Antibody Fv designs against a Vibrio RelE/ParE family toxin

The target was a type II toxin-antitoxin system RelE/ParE family toxin from the Vibrio harveyi group.

Target sequence: MENQKYQLAFDEAFVKDLKKLQKQQAKLIINYLKGVAQLNDAKSRGKAMRYSKVGLWRYRVGDYRIICDIQENNMLVLVLAVGHRSSIYI

Starting design, numbered sequentially along each chain: VH: EVQLVESGGGLVKPGGSLKLSCAASGFTFSFHAFSWVRQTPEKRLEWVAMIERGSQEVYYPDSVKGRFTISRDNAKNTLYLQMSSLRSEDTAMYYCARGGLIRGFYYWGQGTLVTVSA VL: DIQMTQSPASQSASLGESVTITCLASQTIEESLAWYQQKPGKSPQLLIYAAFKLADGVPSRFSGSGSGTKFSFKISSLQAEDFVSYYCQQDYVAPQTFGGGTKLEIK

Modelled complex:
């Protein structure tokens, strides 16, 4: 049994968001997401998003919010965006 | 680099049918939802179809429901729009777009023109 | 469906001036609003998402604001290339409806 419960993939827009952050903060976010991908259920952390974003999932790392598409049929955590909680998607 | 390229537009008579294609490259196609958006001769932008990621849920506005069918072939990285019972008001430039619920439509193709005329 | 009412439909202005375009949503869309620019013969290009966030590579003379049902888009210090068309769009729920557009014309 390998530790890959989910494949972790990064949308191009997330990569651009991440490059705007300090390296230390980007590291914390990536390490957190690697931990999520090793969970038996990626939805055991974070919160479901509501309304227009139903089907998406939100995680917190400090003052940052991370939006993911958790595709159970593909065993995939697709990371869509990261931003400071004061800017969007709180 | 992300690319979306539409094809299959042309001149068709009212009541006719046409199938549009959108070839995608530069990303993993199966991870994303797609939409068709059209622009009328009056320059109005109208969303006309959406297909979800792997679940294949599809959505249409009432103006095209029952006449248009969006589909995808993940093995060919291609999005389709099957149009039938075409009317003159369906005349438009048809764009495929990636996204729609988190960052708007960030990636668009160049469009393919559909003209419905007697 | 959420109706998006964009105003004005057209606007004349001179180089170096500022303009503001408004979109009203028929119900709350929180901050789920995008703004697009469309140059003649081209597909729309995203300028702003989430009401106020600039898309990559977009000049800082473009800005957006608003939340709930009323949204504004502003271009400061108009350049010649800015005299094109602009559209708002809600991306709160499907179908993601568009405003009617604003054509910006040089005086």
């Amino acid at each position: 049994m390998e530790n890959q419960k989910y494949q972790l993939a990064f949308d191009e827009a997330f990569v651009k968001d991440l490059k705007k952050l300090q390296k230390q903060q980007a590291k914390l976010i990536i390490n957190y997401l690697k931990g999520v991908a090793q969970l038996n259920d990626a939805k055991s952390r974070g919160k479901a998003m509501r309304y227009s974003k139903v089907g998406l999932w939100r995680y917190r790392v400090g003052d940052y919010r991370i939006i993911c598409d958790i595709q159970e049929n593909n065993m995939l955590v697709l990371v869509l965006a990261v931003g400071h909680r004061s800017s969007i998607y709180i | 680099e992300v690319q979306l390229v539409e094809s299959g537009g042309g001149l068709v008579k009212p009541g006719g049918s046409l199938k549009l294609s959108c070839a995608a490259s530069g990303f993993t196609f199966s991870f994303h939802a797609f939409s068709w958006v059209r622009q009328t001769p009056e320059k109005r932008l109208e969303w006309v179809a959406m297909i979800e990621r792997g679940s294949q849920e599809v959505y249409y506005p009432d103006s095209v429901k029952g006449r248009f069918t969006i589909s995808r072939d993940n093995a060919k990285n291609t999005l389709y729009l099957q149009m039938s019972s075409l009317r003159s008001e369906d005349t438009a430039m048809y764009y495929c777009a990636r996204g729609g619920l988190i960052r708007g439509f960030y990636y668009w193709g160049q469009g393919t023109l559909v003209t419905v005329s007697a | 469906d959420i109706q998006m009412t964009q105003s004005p439909a057209s606007q004349s202005a001179s180089l170096g001036e500022s303009v503001t375009i408004t979109c009203l949503a028929s119900q709350t869309i929180e901050e789920s609003l995008a703004w697009y620019q469309q140059k003649p013969g081209k597909s729309p290009q995203l300028l702003i998402y989430a009401a106020f966030k600039l898309a990559d590579g977009v000049p800082s003379r473009f800005s957006g604001s608003g939340s709930g049902t009323k949204f504004s888009f502003k271009i400061s210090s108009l350049q010649a290339e800015d005299f094109v068309s602009y559209y708002c769009q809600q991306d709160y729920v499907a179908p993601q409806t568009f405003g009617g557009g604003t054509k910006l014309e040089i005086k």

All structures, and all gains, losses and ties described here, were predicted by computation rather than measured.

The first candidate changed G to T at position 54 and I to F at position 102 in VH, with E to K at position 31 and Y to F at position 92 in VL. It ranked lower than the start, which remained the working design. VH I102 had rested against target I67, L80 and Y89, and VL Y92 against target Y51 and S52. The candidate could not be placed reliably on the target, so the cause stayed open.

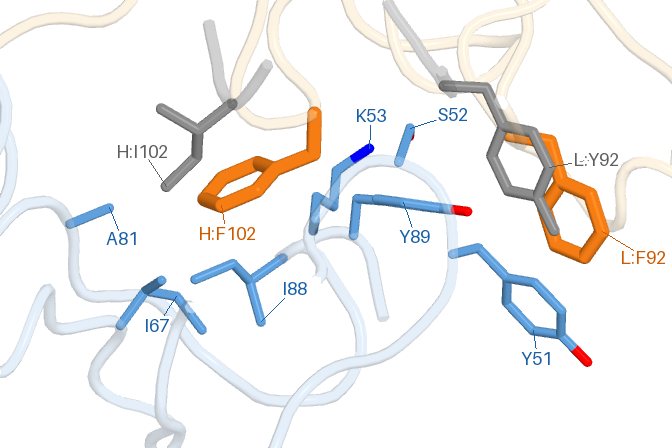
VH I102F and VL Y92F near target Y51, S52, I67 and Y89, with old side chains gray, new ones orange and target residues blue. In every panel, a dashed line is a polar contact in that particular model; some don't hold up in repeat predictions, and the text doesn't count them.

In VL, D to L at position 56 and Y to K at position 92 were predicted to impair binding. Leucine could not keep the salt bridge from VL D56 to target K16, and lysine removed the ring beside target Y51. Either may have mattered, but no dependable complex emerged.

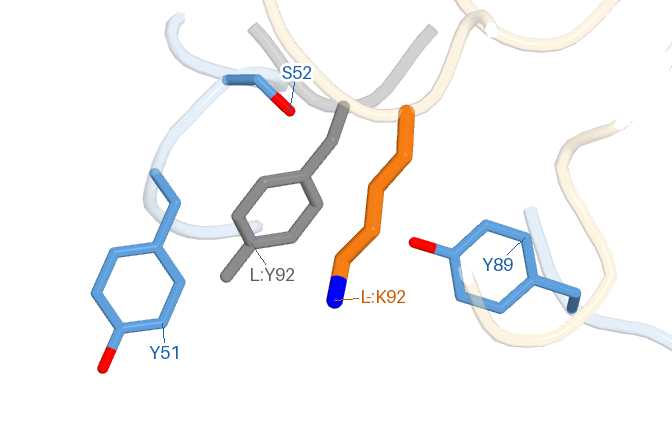
VL Y92K with target Y51, S52 and Y89.

With R to Y at position 103 and Y to N at position 107 in VH, plus Y to F at position 49 and F to V at position 52 in VL, computed binding went down. The new pose was uncertain. Three of the old residues had only grazed the target, whereas VH R103 had packed on target A13 and paired with D17, making its lost charge a plausible cause.

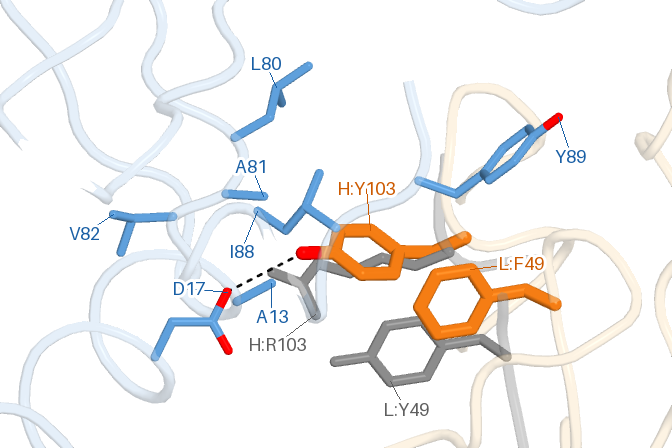
VH R103Y and VL Y49F near target A13, D17 and Y89.

The fourth candidate carried L to V at position 101 and I to F at position 102 in VH, and V to T at position 93 and A to F at position 94 in VL. It ranked much higher and became the working design. The pose shifted, and VH F102 gave up isoleucine's contacts with target Y89 to lie against target K53, L56, I67 and L80, a largely hydrophobic surface suited to a broad ring. Where leucine had only brushed target K53, VH V101 hydrogen-bonded to it through its backbone and packed on target S52. VL F94 also reached target S52, which alanine had not, while VL T93 stayed marginal.

Elsewhere, VH H32 gained a hydrogen bond to target D11, VH R53 traded target Q71 for L80, VH F31 lost target Q71 and L76, and VH E52 came near the like charge of target D69. No single mutation could be credited, especially as VH F102 had also been in the lower-ranked first candidate.

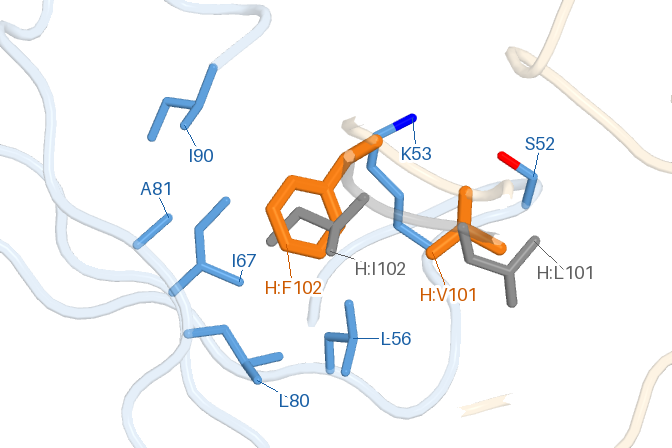
VH I102F and L101V with target S52, K53, L56, I67 and L80.

Two VL mutations, S to P at position 32 and D to L at position 56, sent computed binding down sharply. Proline touched target Y89, where serine had skimmed target K53, but leucine lost the salt bridge to target K16 and VH F102 slipped off target L80. Both candidates with VL L56 had now ranked lower, suggesting that this lysine favored an acidic partner.

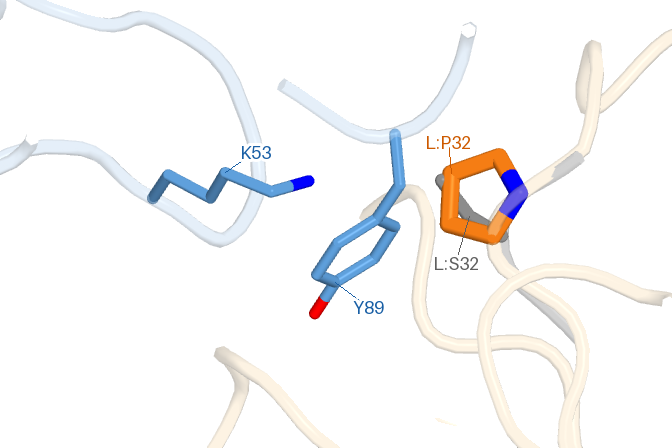
VL S32P with target K53 and Y89.

The next candidate combined E to L at position 52 and R to K at position 98 in VH with E to L at position 30 and F to Y at position 94 in VL, and ranked far lower. Some local changes looked helpful: the repulsion at target D69 vanished, VH K98 paired with target D11 as well as E12, and VL L30 reached target Y51. However, the pose moved, VL Y94 and VH V101 no longer packed on target S52, and VH R53 and F102 left target L80. That lost packing probably outweighed the better charge pairing.

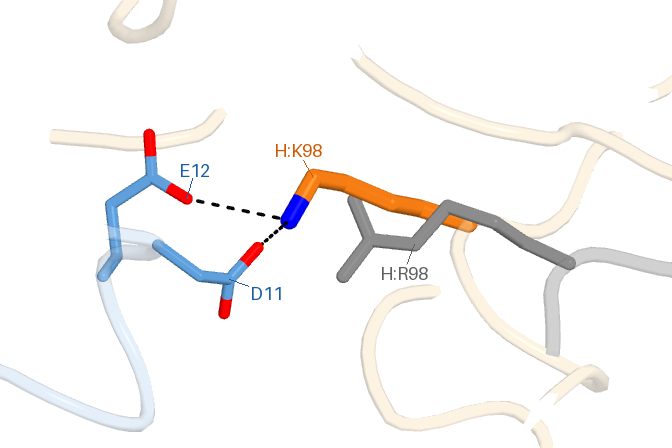
VH R98K with target D11 and E12.

Changing F to Q at position 31 and Y to R at position 59, both in VH, was predicted to impair binding greatly. VH F31 had covered target A9 and L78. Glutamine touched target L76 and L78 instead, and neighboring VH H32 lost its hydrogen bond to target D11. Position 59 only grazed target V54 either way, so a polar side chain on a nonpolar patch was the likelier problem.

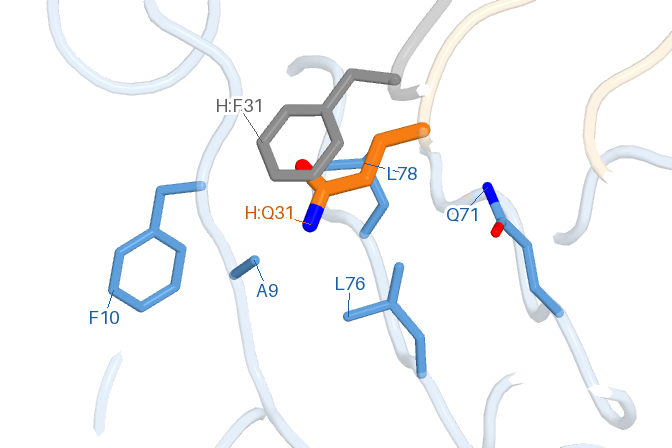
VH F31Q with target A9, L76 and L78.

With Y to D at position 106 in VH and E to K at position 31 in VL, computed binding went up, and both were carried into the working design. Neither new residue touched the target steadily, and of the old pair only VL E31 had brushed it, at Y89. VH E52 was no longer close to target D69, and VL K53 moved its hydrogen bond from the side chain of target S87 to the backbone. The contacts did not clearly explain the gain, which may have been indirect.

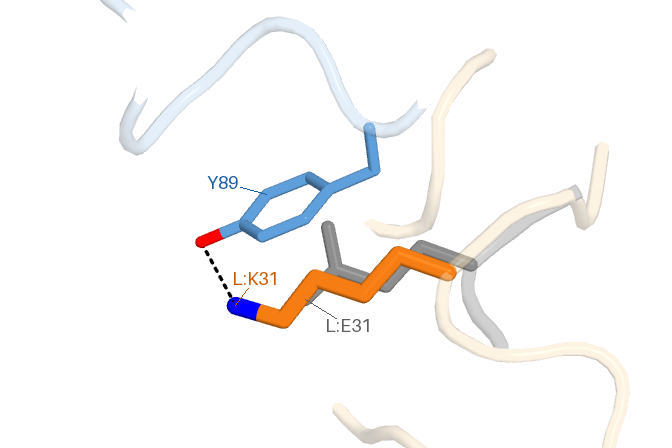
VL E31K with target Y89.

Four VH mutations followed: F to V at position 31, H to Y at position 32, R to L at position 53 and F to I at position 102. The candidate ranked much lower, and its position on the target was unresolved. The old residues had together covered target A9, D11, I67, D69, L78, L80 and A81, among others. Trading two rings for smaller side chains may have left this surface poorly filled.

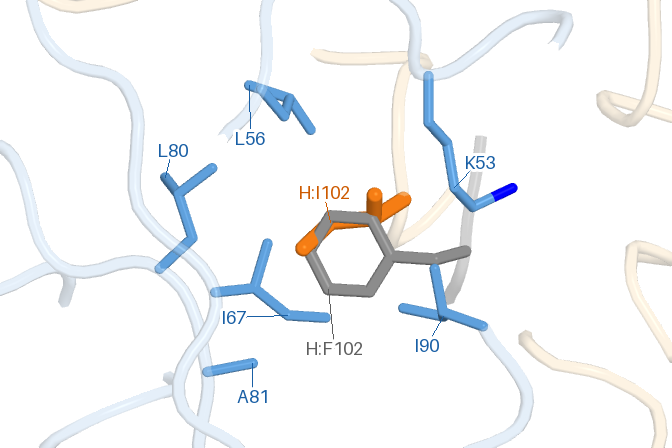
VH F102I with target K53, L56, I67, L80 and A81.

R to M at position 103 in VH and D to G at position 91 in VL brought a large drop in computed binding. Methionine kept neither arginine's packing on target A13 nor its salt bridge to D17. VL G91 retained a backbone hydrogen bond to target S52 but lost the one to target K53, as did VH V101. The hold on both the target's helix and its loop thus appeared to loosen.

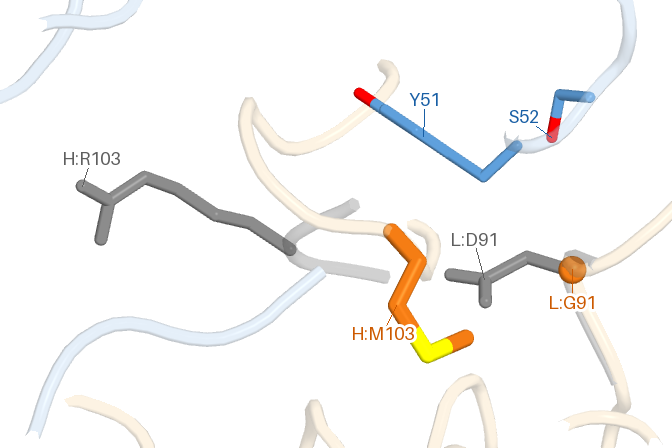
VH R103M and VL D91G near target Y51 and S52, with the old binder laid onto the new pose.

A candidate with E to F at position 52 and G to V at position 54 in VH, and F to Q at position 52 and Y to K at position 92 in VL, ranked lower. VL K92 kept tyrosine's packing on target Y51 and its backbone hydrogen bonds to S52, while VH F52 made only glancing contact. VH V54 touched target Q71 but lacked glycine's backbone bond to target D69, and VL Q52 no longer reached target S87. These losses may have outweighed a new salt bridge from VH R53 to target D69.

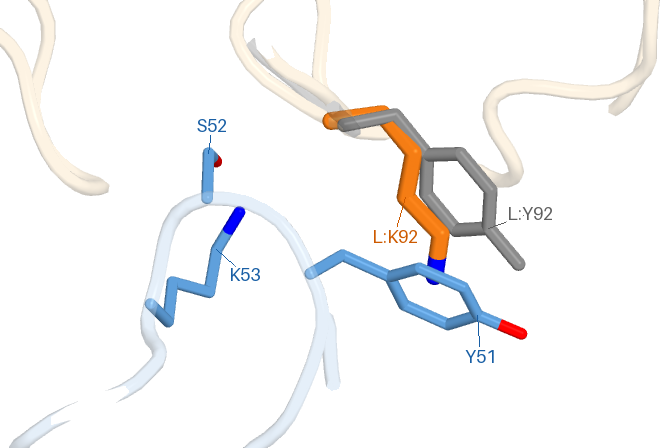
VL Y92K with target Y51, S52 and K53.

Together, F to Y at position 31, G to S at position 54 and V to P at position 101 in VH, and F to A at position 94 in VL, were predicted to impair binding severely. VH Y31 kept target A9 and L78 but not D11, VH S54 lost target D69, and VL A94 fell short of target S52. VH P101, which has no backbone NH, packed on target S52 and K53 without valine's hydrogen bond, and VL D91 also lost its bond to target K53. The damage was probably cumulative.

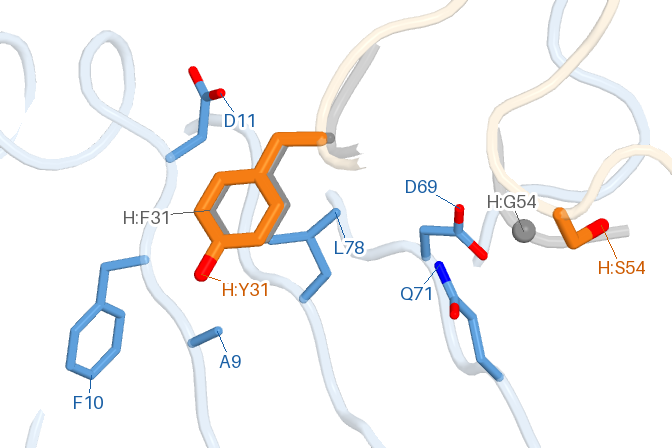
VH F31Y and G54S with target A9, D11, D69 and L78.

Computed binding fell steeply with R to G at position 53 and R to L at position 103 in VH, alongside S to D at position 32 and F to L at position 52 in VL. No trustworthy pose was found. VH R53 had packed on target D69 and L80, and VL F52 on target S87. As with tyrosine and methionine earlier, leucine at VH 103 could offer target D17 no charge, which may have contributed.

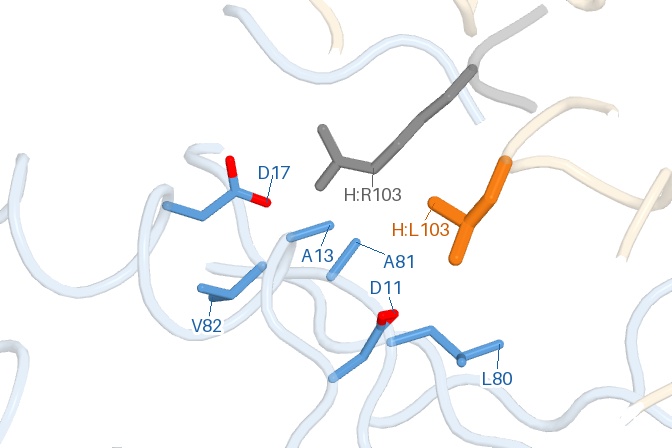
VH R103L near target A13 and D17.

Y to N at position 92 and F to W at position 94, both in VL, lowered the ranking. Asparagine preserved the backbone hydrogen bonds to target S52 but lost the packing on Y51, while tryptophan touched target S52 as phenylalanine had. VH E52 also returned to the vicinity of target D69. The uncovered tyrosine and renewed repulsion were both reasonable explanations.

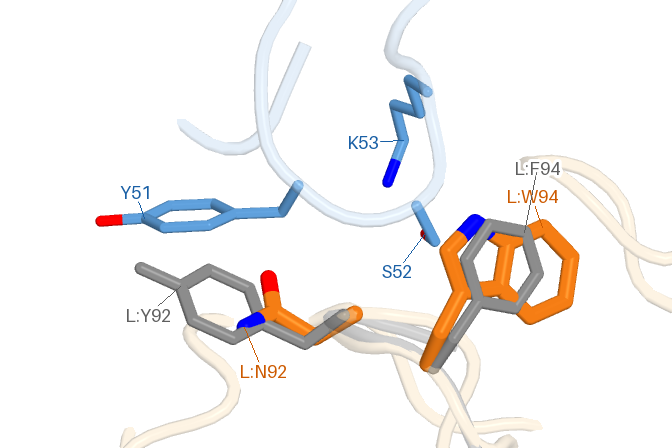
VL Y92N and F94W with target Y51, S52 and K53.

Another candidate paired G to F at position 54 and R to M at position 103 in VH with Y to E at position 92 and F to I at position 94 in VL. Predicted binding was much weaker, and the complex could not be modelled with confidence. It put bulk where glycine had approached target D69, removed the partner of target D17 and took both rings away from target Y51 and S52. These effects could not be separated.

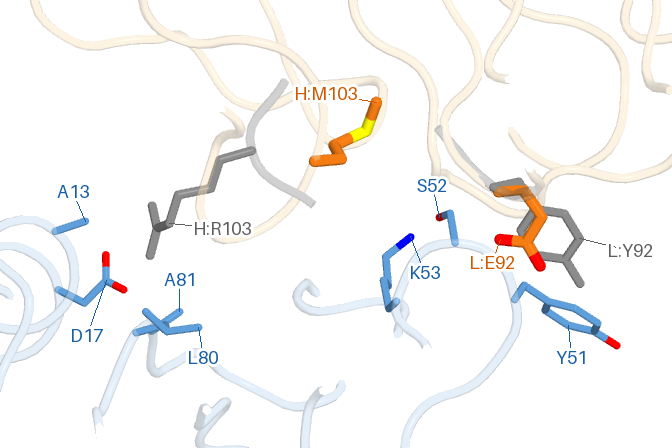
VH R103M and VL Y92E near target A13, D17, Y51 and S52, with the variant laid onto the earlier design's pose.

With R to G at position 53 in VH and S to K at position 32 in VL, the design ranked far lower and had no well-defined pose. Glycine removed the long side chain lying across target D69 and L80. Lysine placed a positive charge where serine had skimmed target K53, so lost packing and repulsion were both possible.

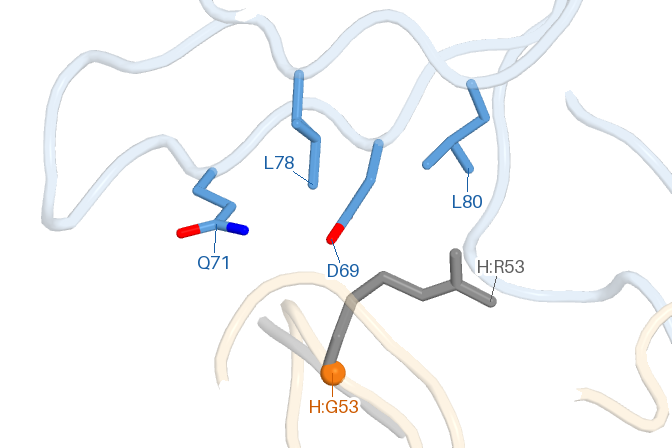
VH R53G near target D69 and L80, with the variant laid onto the earlier design's pose.

Y to G at position 59 in VH, with K to F at position 31, S to V at position 32 and K to R at position 53 in VL, made computed binding go down markedly. VL F31 and V32 both gained target Y89, and VL R53 still hydrogen-bonded to target S87. But VH G59 lost tyrosine's contact with target V54, and CDR-H3 rearranged: VH V101 moved onto target I67 and L80 and lost its bond to target K53, while VH F102 left target L56 and L80. The added contacts apparently did not repay this disruption.

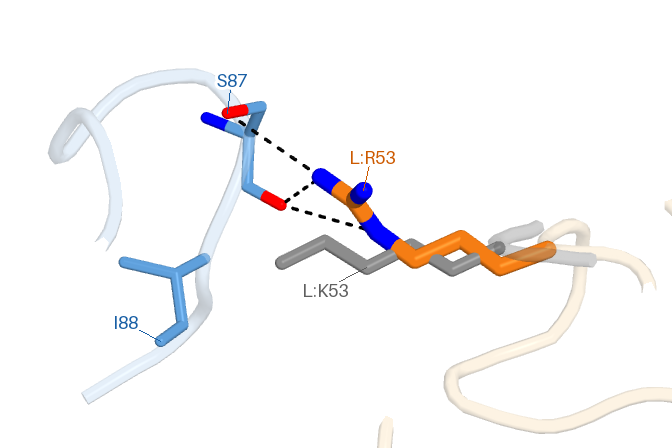
VL K53R with target S87 and I88.

The best design overall was the eighth candidate, which ranked far above the start and had a confidently predicted interface. It carried VH V101, F102 and D106 and VL K31, T93 and F94.

Final sequence: VH: EVQLVESGGGLVKPGGSLKLSCAASGFTFSFHAFSWVRQTPEKRLEWVAMIERGSQEVYYPDSVKGRFTISRDNAKNTLYLQMSSLRSEDTAMYYCARGGVFRGFDYWGQGTLVTVSA VL: DIQMTQSPASQSASLGESVTITCLASQTIEKSLAWYQQKPGKSPQLLIYAAFKLADGVPSRFSGSGSGTKFSFKISSLQAEDFVSYYCQQDYTFPQTFGGGTKLEIK

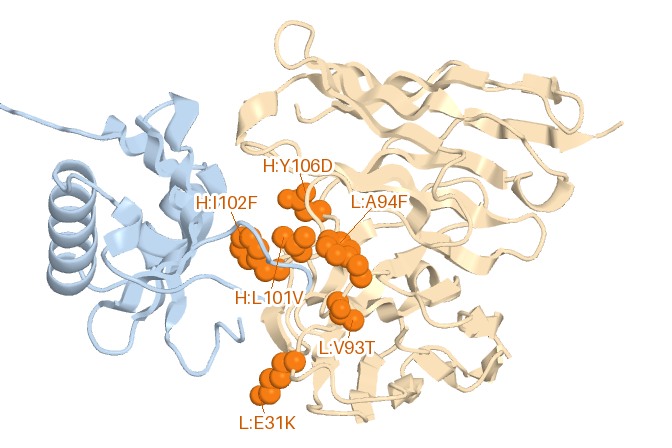
The whole final complex, with the target pale blue, the binder pale orange and side chains that differ from the start as orange spheres.

Since every candidate changed several residues, the preferences of individual positions remained inferences. The predictions favored phenylalanine at VH 102 over target L56, I67, L80 and A81, and at VH 31 over target A9 and L78. Around these they favored long arginines at VH 53, across target D69 and L80, and at VH 103, paired with target D17, along with histidine at VH 32 for target D11 and aspartate at VL 56 for target K16. The target loop from Y51 to V54 was best served by backbone hydrogen bonds from VH V101, VL D91 and VL Y92, and by rings at VL 92, VL 94 and VH 59. VL F52 and K53 held target S87.

The predictions disfavored neutralizing the partners of target K16 and D17, enlarging VH G54, and replacing VL S32. New peripheral contacts, such as those to target Y89, did not compensate when VH F102 was drawn off target L80.